# Antibody Fv design against a Parcubacteria DNA-binding protein

The target was a DNA-binding protein from the Parcubacteria group.

Target sequence: MAEINNVAAVLATKTVKGGGRTYFFDLRESKKGNKYVQVTESRRGQDGQNIRNTLFLFPDHAQEFQSALNEIIEQV

Starting Fv, numbered sequentially along each chain: VH: QVQLVQSGAEVKKPGASVKVSCKASGYTFTKYGIVWVRQAPGQGLEWMGDLYIKKEKRFYSENFKGRVTMTRDTSTSTVYMELSSLRSEDTAVYYCAREEIYLGYFDHWGQGTLVTVSS VL: DIQMTQSPSSLSASVGDRVTITCQASQDIDSYLSWYQQKPGKAPKLLIYYTDNLADGVPSRFSGSGSGQDYTLTISSLQPEDFATYYCLQSYRNLDTFGQGTKLEIK

This is the structural model for those sequences.
Amino acid sequence: MAEINNVAAVLATKTVKGGGRTYFFDLRESKKGNKYVQVTESRRGQDGQNIRNTLFLFPDHAQEFQSALNEIIEQV
Amino acid sequence: QVQLVQSGAEVKKPGASVKVSCKASGYTFTKYGIVWVRQAPGQGLEWMGDLYIKKEKRFYSENFKGRVTMTRDTSTSTVYMELSSLRSEDTAVYYCAREEIYLGYFDHWGQGTLVTVSS
Amino acid sequence: DIQMTQSPSSLSASVGDRVTITCQASQDIDSYLSWYQQKPGKAPKLLIYYTDNLADGVPSRFSGSGSGQDYTLTISSLQPEDFATYYCLQSYRNLDTFGQGTKLEIK
């Protein structure tokens, strides 16, 4: 039976909604056992289509990204 | 600059084995994988398998499982691919490439090694 | 195993044309697809990874799209240096698979 949920699948997600946008924070696993975070911003475009922007947070730099984001948010 | 330099061309008889080396430089060797891909004359690319360097995890194509062995030497930043029980159909150019281990793409390639198997 | 079928197997086109090459997977590969260009006598070169991410140094006339089982490589305005064979690669499962290739000839 094919494993549609285990390899390269989303293992966990957190969702933030606001202002006509939805942010998905997905924990993904490559089929070869390496985990990373994918962040997706989803919004509706002018023609009613979904517009998605994606970034990848790999383990080597994910904590530095988190720290940088926290510092900048404190100035908002 | 990322470089992958492979060992030179080989001529073998059927039934023999061949061991091709791939020396990596210009990046942190243990943060990536090395994949082996071959191409028979006039044919397409065929994935043989890959080796994730840090944990030394191996994944082989079922077409080669049992005949292919991939090893690494972190002290020399070198990966080896050994193909045993050679047949004339194994005549091909053998490439190594660096594999990005999260998304699974091959971003830098060696120059290729021609292996000729002739009776 | 996941099979990858490229279309067309070959094509001829003129400089300035828009060219589309497709790959179809035998099952959903969740966007884990990359595209490679190979010129005669040379190693392949990465063009696009994870469906639509352009590799460093690749001209912006190359783009990728798709999802699920169906993926497309587009060259928006063909240049003479684009004659080559193009391959897709799926990297969703433990066993990676190349498509059979598409030979692009420039007139």

All structures and effects on binding came from computation, not from experiment.

## Trial 1: VL N53F

VL N53F left predicted affinity about level with that of the starting design, which remained the template. In CDR-L2, Asn53 had only grazed target Phe56, whereas the new ring packed against target Thr54 and Phe56. This extra packing brought no clear benefit by itself.

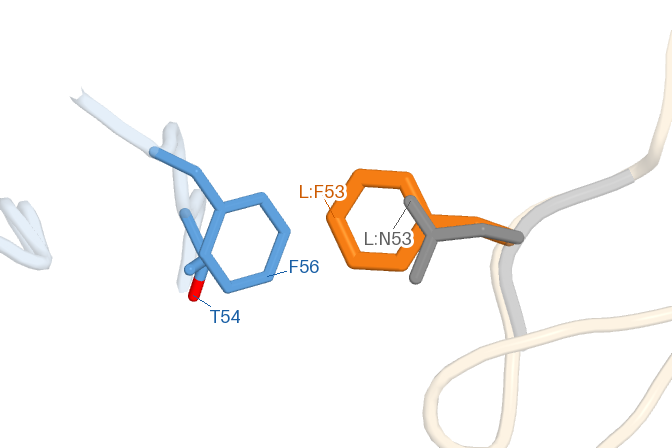
VL N53F beside target Thr54 and Phe56, with the old side chain gray, the new one orange and target residues blue. The close-ups each come from a single predicted structure, whose polar contacts are dashed; the discussion ignores those that don't recur across predictions.

## Trial 2: VH E99W, VH L103N and VL S91V

Predicted affinity fell with VH E99W, VH L103N and VL S91V. In CDR-H3, Leu103 had packed against target Tyr36, Phe56 and Phe58, while VH Glu99 and VL Ser91 had brushed target Lys32 and Lys31, respectively. The variant could not be placed reliably. A polar asparagine may suit that aromatic patch poorly, but its effect was not isolated.

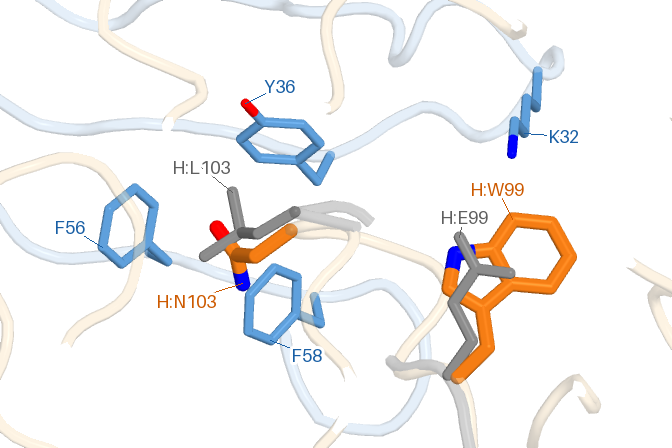
VH L103N and E99W laid onto the template's pose, with target Lys32, Tyr36, Phe56 and Phe58.

## Trial 3: VL Y92D

VL Y92D was computed to be unfavorable. This CDR-L3 tyrosine had made only light contact with target Val7, Ala8 and Lys31, and the variant's binding mode was uncertain. A carboxylate was perhaps a poor neighbor for the nonpolar valine and alanine.

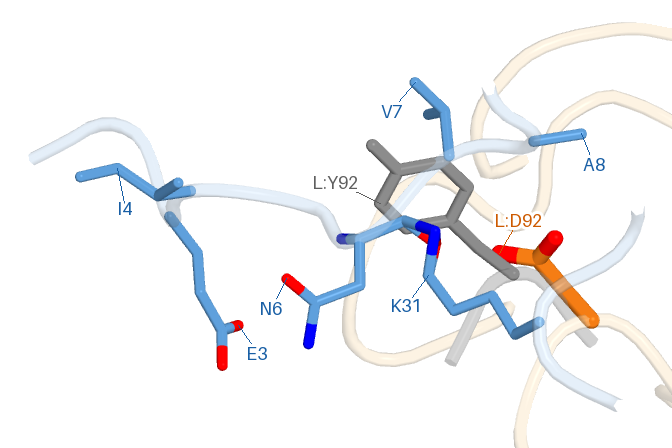
VL Y92D with nearby target residues, including Val7, Ala8 and Lys31.

## Trial 4: VH Y102D

VH Y102D made the Fv less likely to bind, by the model. The CDR-H3 tyrosine had rested against target Asn34, Lys35, Tyr36, Phe58 and Pro59. No dependable pose emerged with aspartate, whose short, charged side chain probably could not cover the same surface.

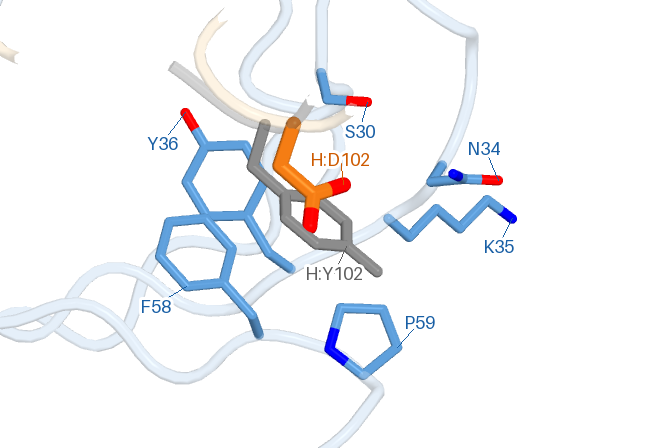
VH Y102D among target Asn34, Lys35, Tyr36, Phe58 and Pro59.

## Trial 5: VH Y52W, VH I101H and VL Y32H

The combination of VH Y52W, VH I101H and VL Y32H underperformed the template in silico. VH Tyr52 had packed against target Lys32, the VH Ile101 backbone had hydrogen-bonded to target Asn34, and VL Tyr32 had hydrogen-bonded to target Arg28 and Tyr36. The new contacts were uncertain, and any of the changes could have contributed.

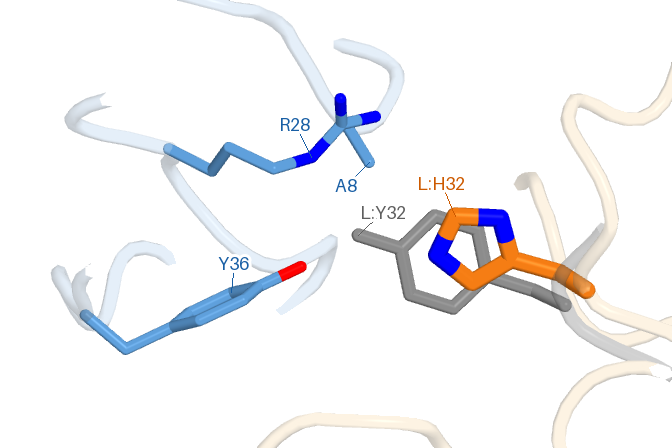
VL Y32H with target Ala8, Arg28 and Tyr36.

## Trial 6: VH L103F, VL Y50R and VL D96T

Together, VH L103F, VL Y50R and VL D96T were expected to reduce affinity. VH Leu103 had covered the target's aromatic patch, VL Tyr50 had engaged target Gln38 and Phe56, and VL Asp96 had formed a salt bridge with target Lys31. No reliable structure resulted, though losing an acid and adding an arginine plausibly disfavored this basic site.

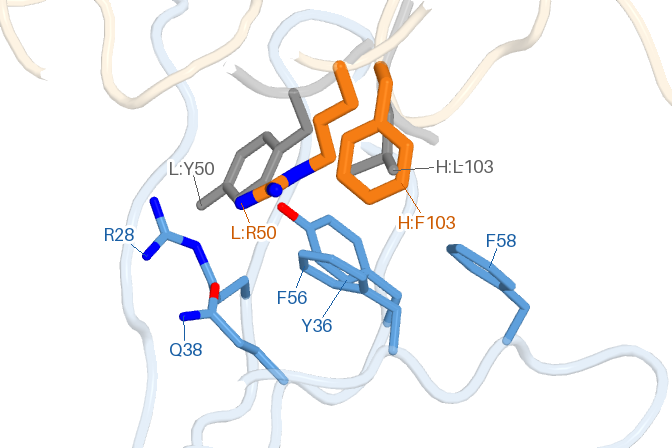
VH L103F and VL Y50R with target Arg28, Tyr36, Gln38, Phe56 and Phe58.

## Trial 7: VL S91G

VL S91G was computed to be neutral. Serine and glycine alike only skimmed target Lys31 from CDR-L3, suggesting that the hydroxyl contributed little.

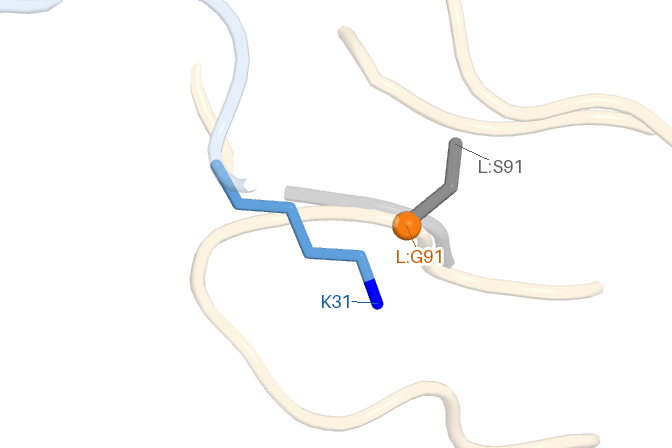
VL S91G near target Lys31.

## Trial 8: VL R93E

Predicted affinity held steady with VL R93E. The arginine had lightly touched target Lys31 and Lys32, and the glutamate brushed target Asn6, Val7 and Lys31. Nearby, VL Tyr92 gained packing against target Val7 and a main-chain hydrogen bond with Ala8, while VL Asn94 paired its backbone with that of target Asn6. These additions yielded no net advantage, and the template was retained.

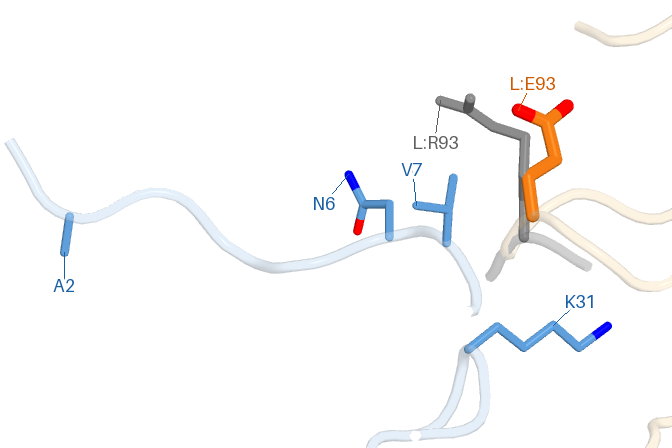
VL R93E with target Ala2, Asn6, Val7 and Lys31.

## Trial 9: VH E100N

VH E100N performed much like the template in silico. Both side chains made marginal contact with target Phe58, so the charge at this CDR-H3 position appeared dispensable.

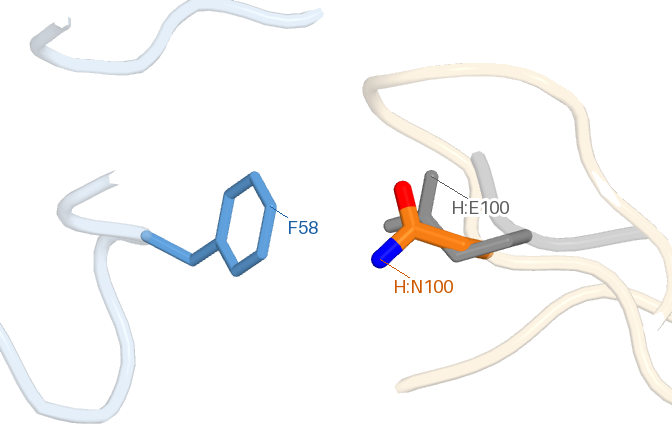
VH E100N near target Phe58.

## Trial 10: VH Y52D, VH E100D and VL N94K

With VH Y52D, VH E100D and VL N94K, the Fv was about as likely to bind as before, by the model. VH Tyr52 had packed against target Lys32, whereas VH Glu100 and VL Asn94 had been peripheral. The variant's pose was too uncertain for contacts to explain the result.

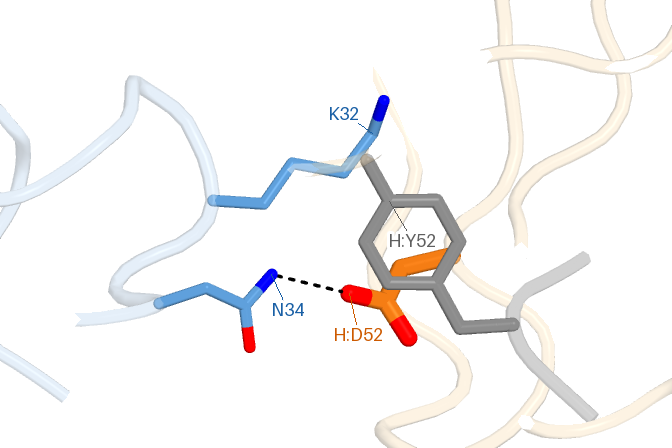
VH Y52D with target Lys32 and Asn34.

## Trial 11: VH D50T, VH Y52R and VL D30L

VH D50T, VH Y52R and VL D30L lowered predicted affinity. They removed the acids from the salt bridges joining VH Asp50 to target Lys32 and VL Asp30 to target Arg28, and put an arginine where VH Tyr52 had met that lysine. Poorer charge complementarity was a likely cause, although the variant could not be positioned with confidence.

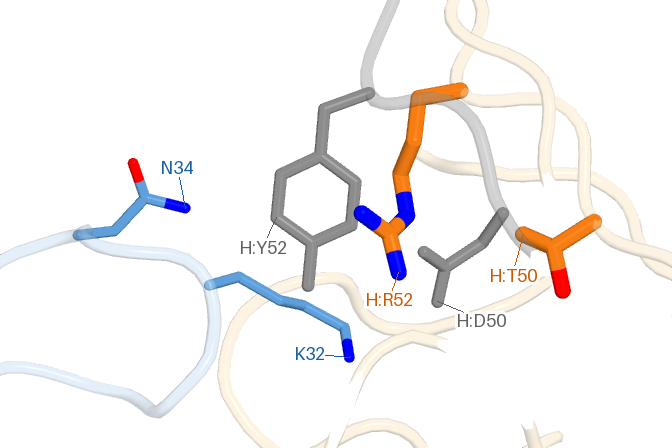
VH Y52R and D50T with target Lys32 and Asn34.

## Trial 12: VH G33S, VL Y32F and VL N53F

Predicted affinity rose sharply with VH G33S, VL Y32F and VL N53F, and this variant became the template. In CDR-L1, Phe32 gave up the tyrosine's hydrogen bonds to target Arg28 and Tyr36 and packed against target Ala8 and Arg28. VL Phe53 lay against target Phe56. In CDR-H1, Ser33 just reached target Lys32, where glycine had made no steady contact.

The pose also shifted. VH Tyr52 gained a hydrogen bond to target Asn34, the VH Ile101 backbone switched from target Asn34 to Ser30, and VL Tyr92 settled against target Val7. VH Phe59 lost its packing with target Lys32. Because VL N53F alone had been neutral, the gain presumably required at least one of the other changes, perhaps through this repositioning.

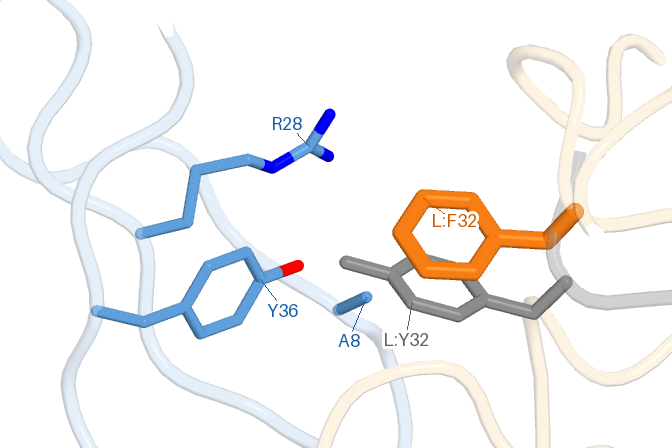
VL Y32F with target Ala8, Arg28 and Tyr36.

## Trial 13: VH Y52D, VL R93A and VL N94I

VH Y52D, VL R93A and VL N94I were computed to be neutral together and were not kept. VH Asp52 lost the tyrosine's packing and its hydrogen bond to target Asn34, and VH Ile101 lost its bond to target Ser30. However, VH Lys55 now hydrogen-bonded to target Asn34 and the Lys32 backbone, and VH Phe59 returned to that lysine.

VL Ala93 traded packing against target Val7 for a backbone hydrogen bond to Lys31. VL Ile94 kept the main-chain bond with target Asn6, lost a hydrogen bond to Lys31 and added packing against Lys32. Gains and losses may have cancelled.

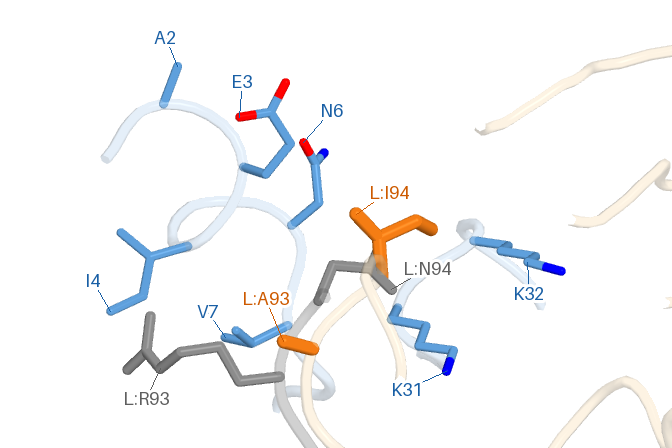
VL N94I and R93A with target residues including Asn6, Val7, Lys31 and Lys32.

## Trial 14: VL L95P

VL L95P outperformed the template in silico and was carried forward. Neither leucine nor proline made lasting contact with the target, so contacts did not explain the gain. Proline restricts the backbone and may have steadied CDR-L3 in a suitable shape.

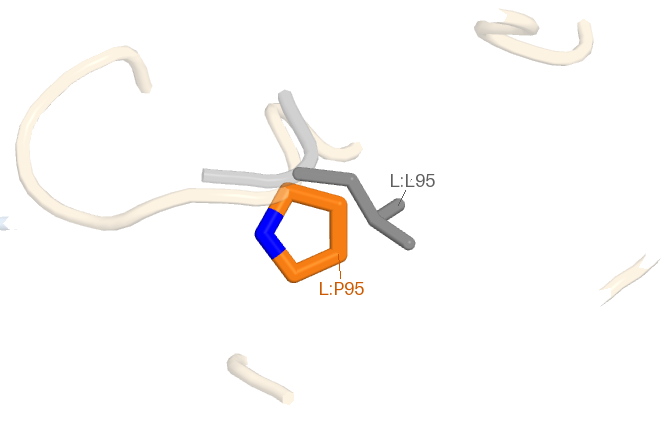
VL L95P, with no target residue close enough to be drawn.

## Trial 15: VL R93S

VL R93S was expected to leave affinity essentially unchanged and was not adopted. The arginine had packed against target Val7, while serine only brushed target Asn5, Asn6, Val7 and Lys31. As in the earlier trials at this position, the long basic side chain seemed unnecessary.

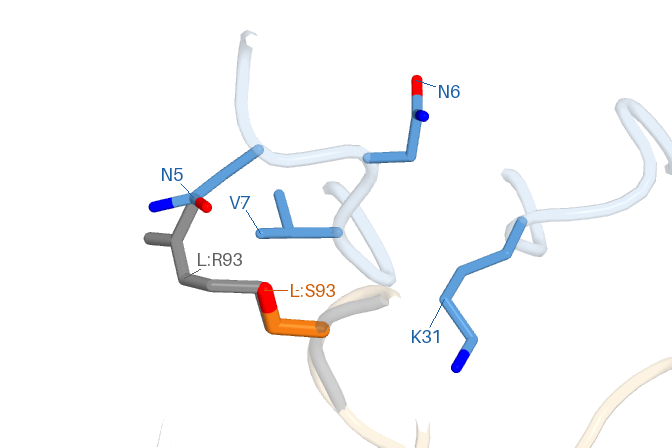
VL R93S with target Asn5, Asn6, Val7 and Lys31.

## Trial 16: VH F59N

VH F59N had little effect on predicted affinity, and the template stood. This CDR-H2 phenylalanine had by now only grazed target Asn6, and asparagine made no persistent contact, so there was apparently little to lose.

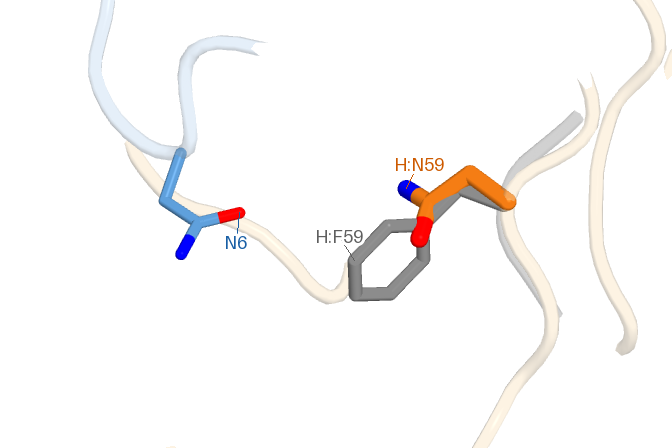
VH F59N near target Asn6.

## Best design and the target's preferences

The best design carried VH G33S with VL Y32F, N53F and L95P. It far outperformed the starting Fv in silico, and its interface was predicted with moderate confidence.

Its sequence: VH: QVQLVQSGAEVKKPGASVKVSCKASGYTFTKYSIVWVRQAPGQGLEWMGDLYIKKEKRFYSENFKGRVTMTRDTSTSTVYMELSSLRSEDTAVYYCAREEIYLGYFDHWGQGTLVTVSS VL: DIQMTQSPSSLSASVGDRVTITCQASQDIDSFLSWYQQKPGKAPKLLIYYTDFLADGVPSRFSGSGSGQDYTLTISSLQPEDFATYYCLQSYRNPDTFGQGTKLEIK

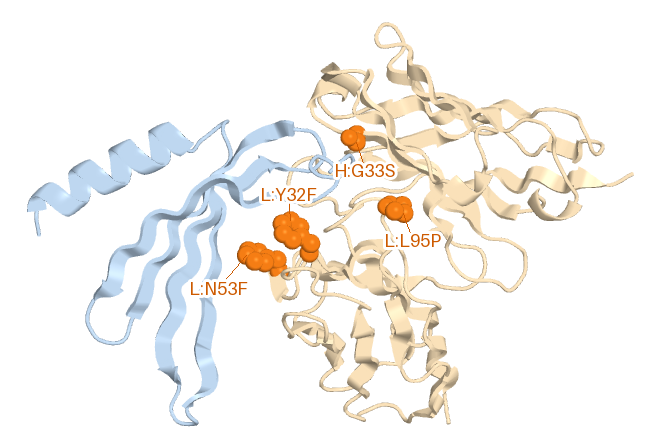
The whole complex, with the target pale blue, the binder pale orange and the side chains that differ from the start as orange spheres.

The predictions favored hydrophobic and aromatic side chains over target Tyr36, Phe56 and Phe58. VH Tyr102 and Leu103 and VL Tyr50 and Phe53 supplied them, with VL Tyr50 also hydrogen-bonding to target Gln38. The rings of VL Phe32 and Tyr92 covered the region around target Val7 and Ala8. Only VH Tyr102 and VL Tyr92 were shown to matter individually, as aspartate at either lowered predicted affinity.

Around this packing, the favored design matched charges. VH Asp50 and Glu99 paired with target Lys32, VL Asp96 with target Lys31, VL Asp30 with target Arg28, and VH Lys31 with target Asp60. Backbone hydrogen bonds linked VH Ile101 to target Ser30 and CDR-L3 to target Asn6, Ala8 and Lys31, with proline preferred to leucine at VL position 95. VH positions 59 and 100 and VL position 93 tolerated the substitutions tried.

Overall, the predictions favored keeping the acids that face the target's basic residues, and avoiding small polar or charged replacements on its aromatic patch, although much of that evidence came from combined changes.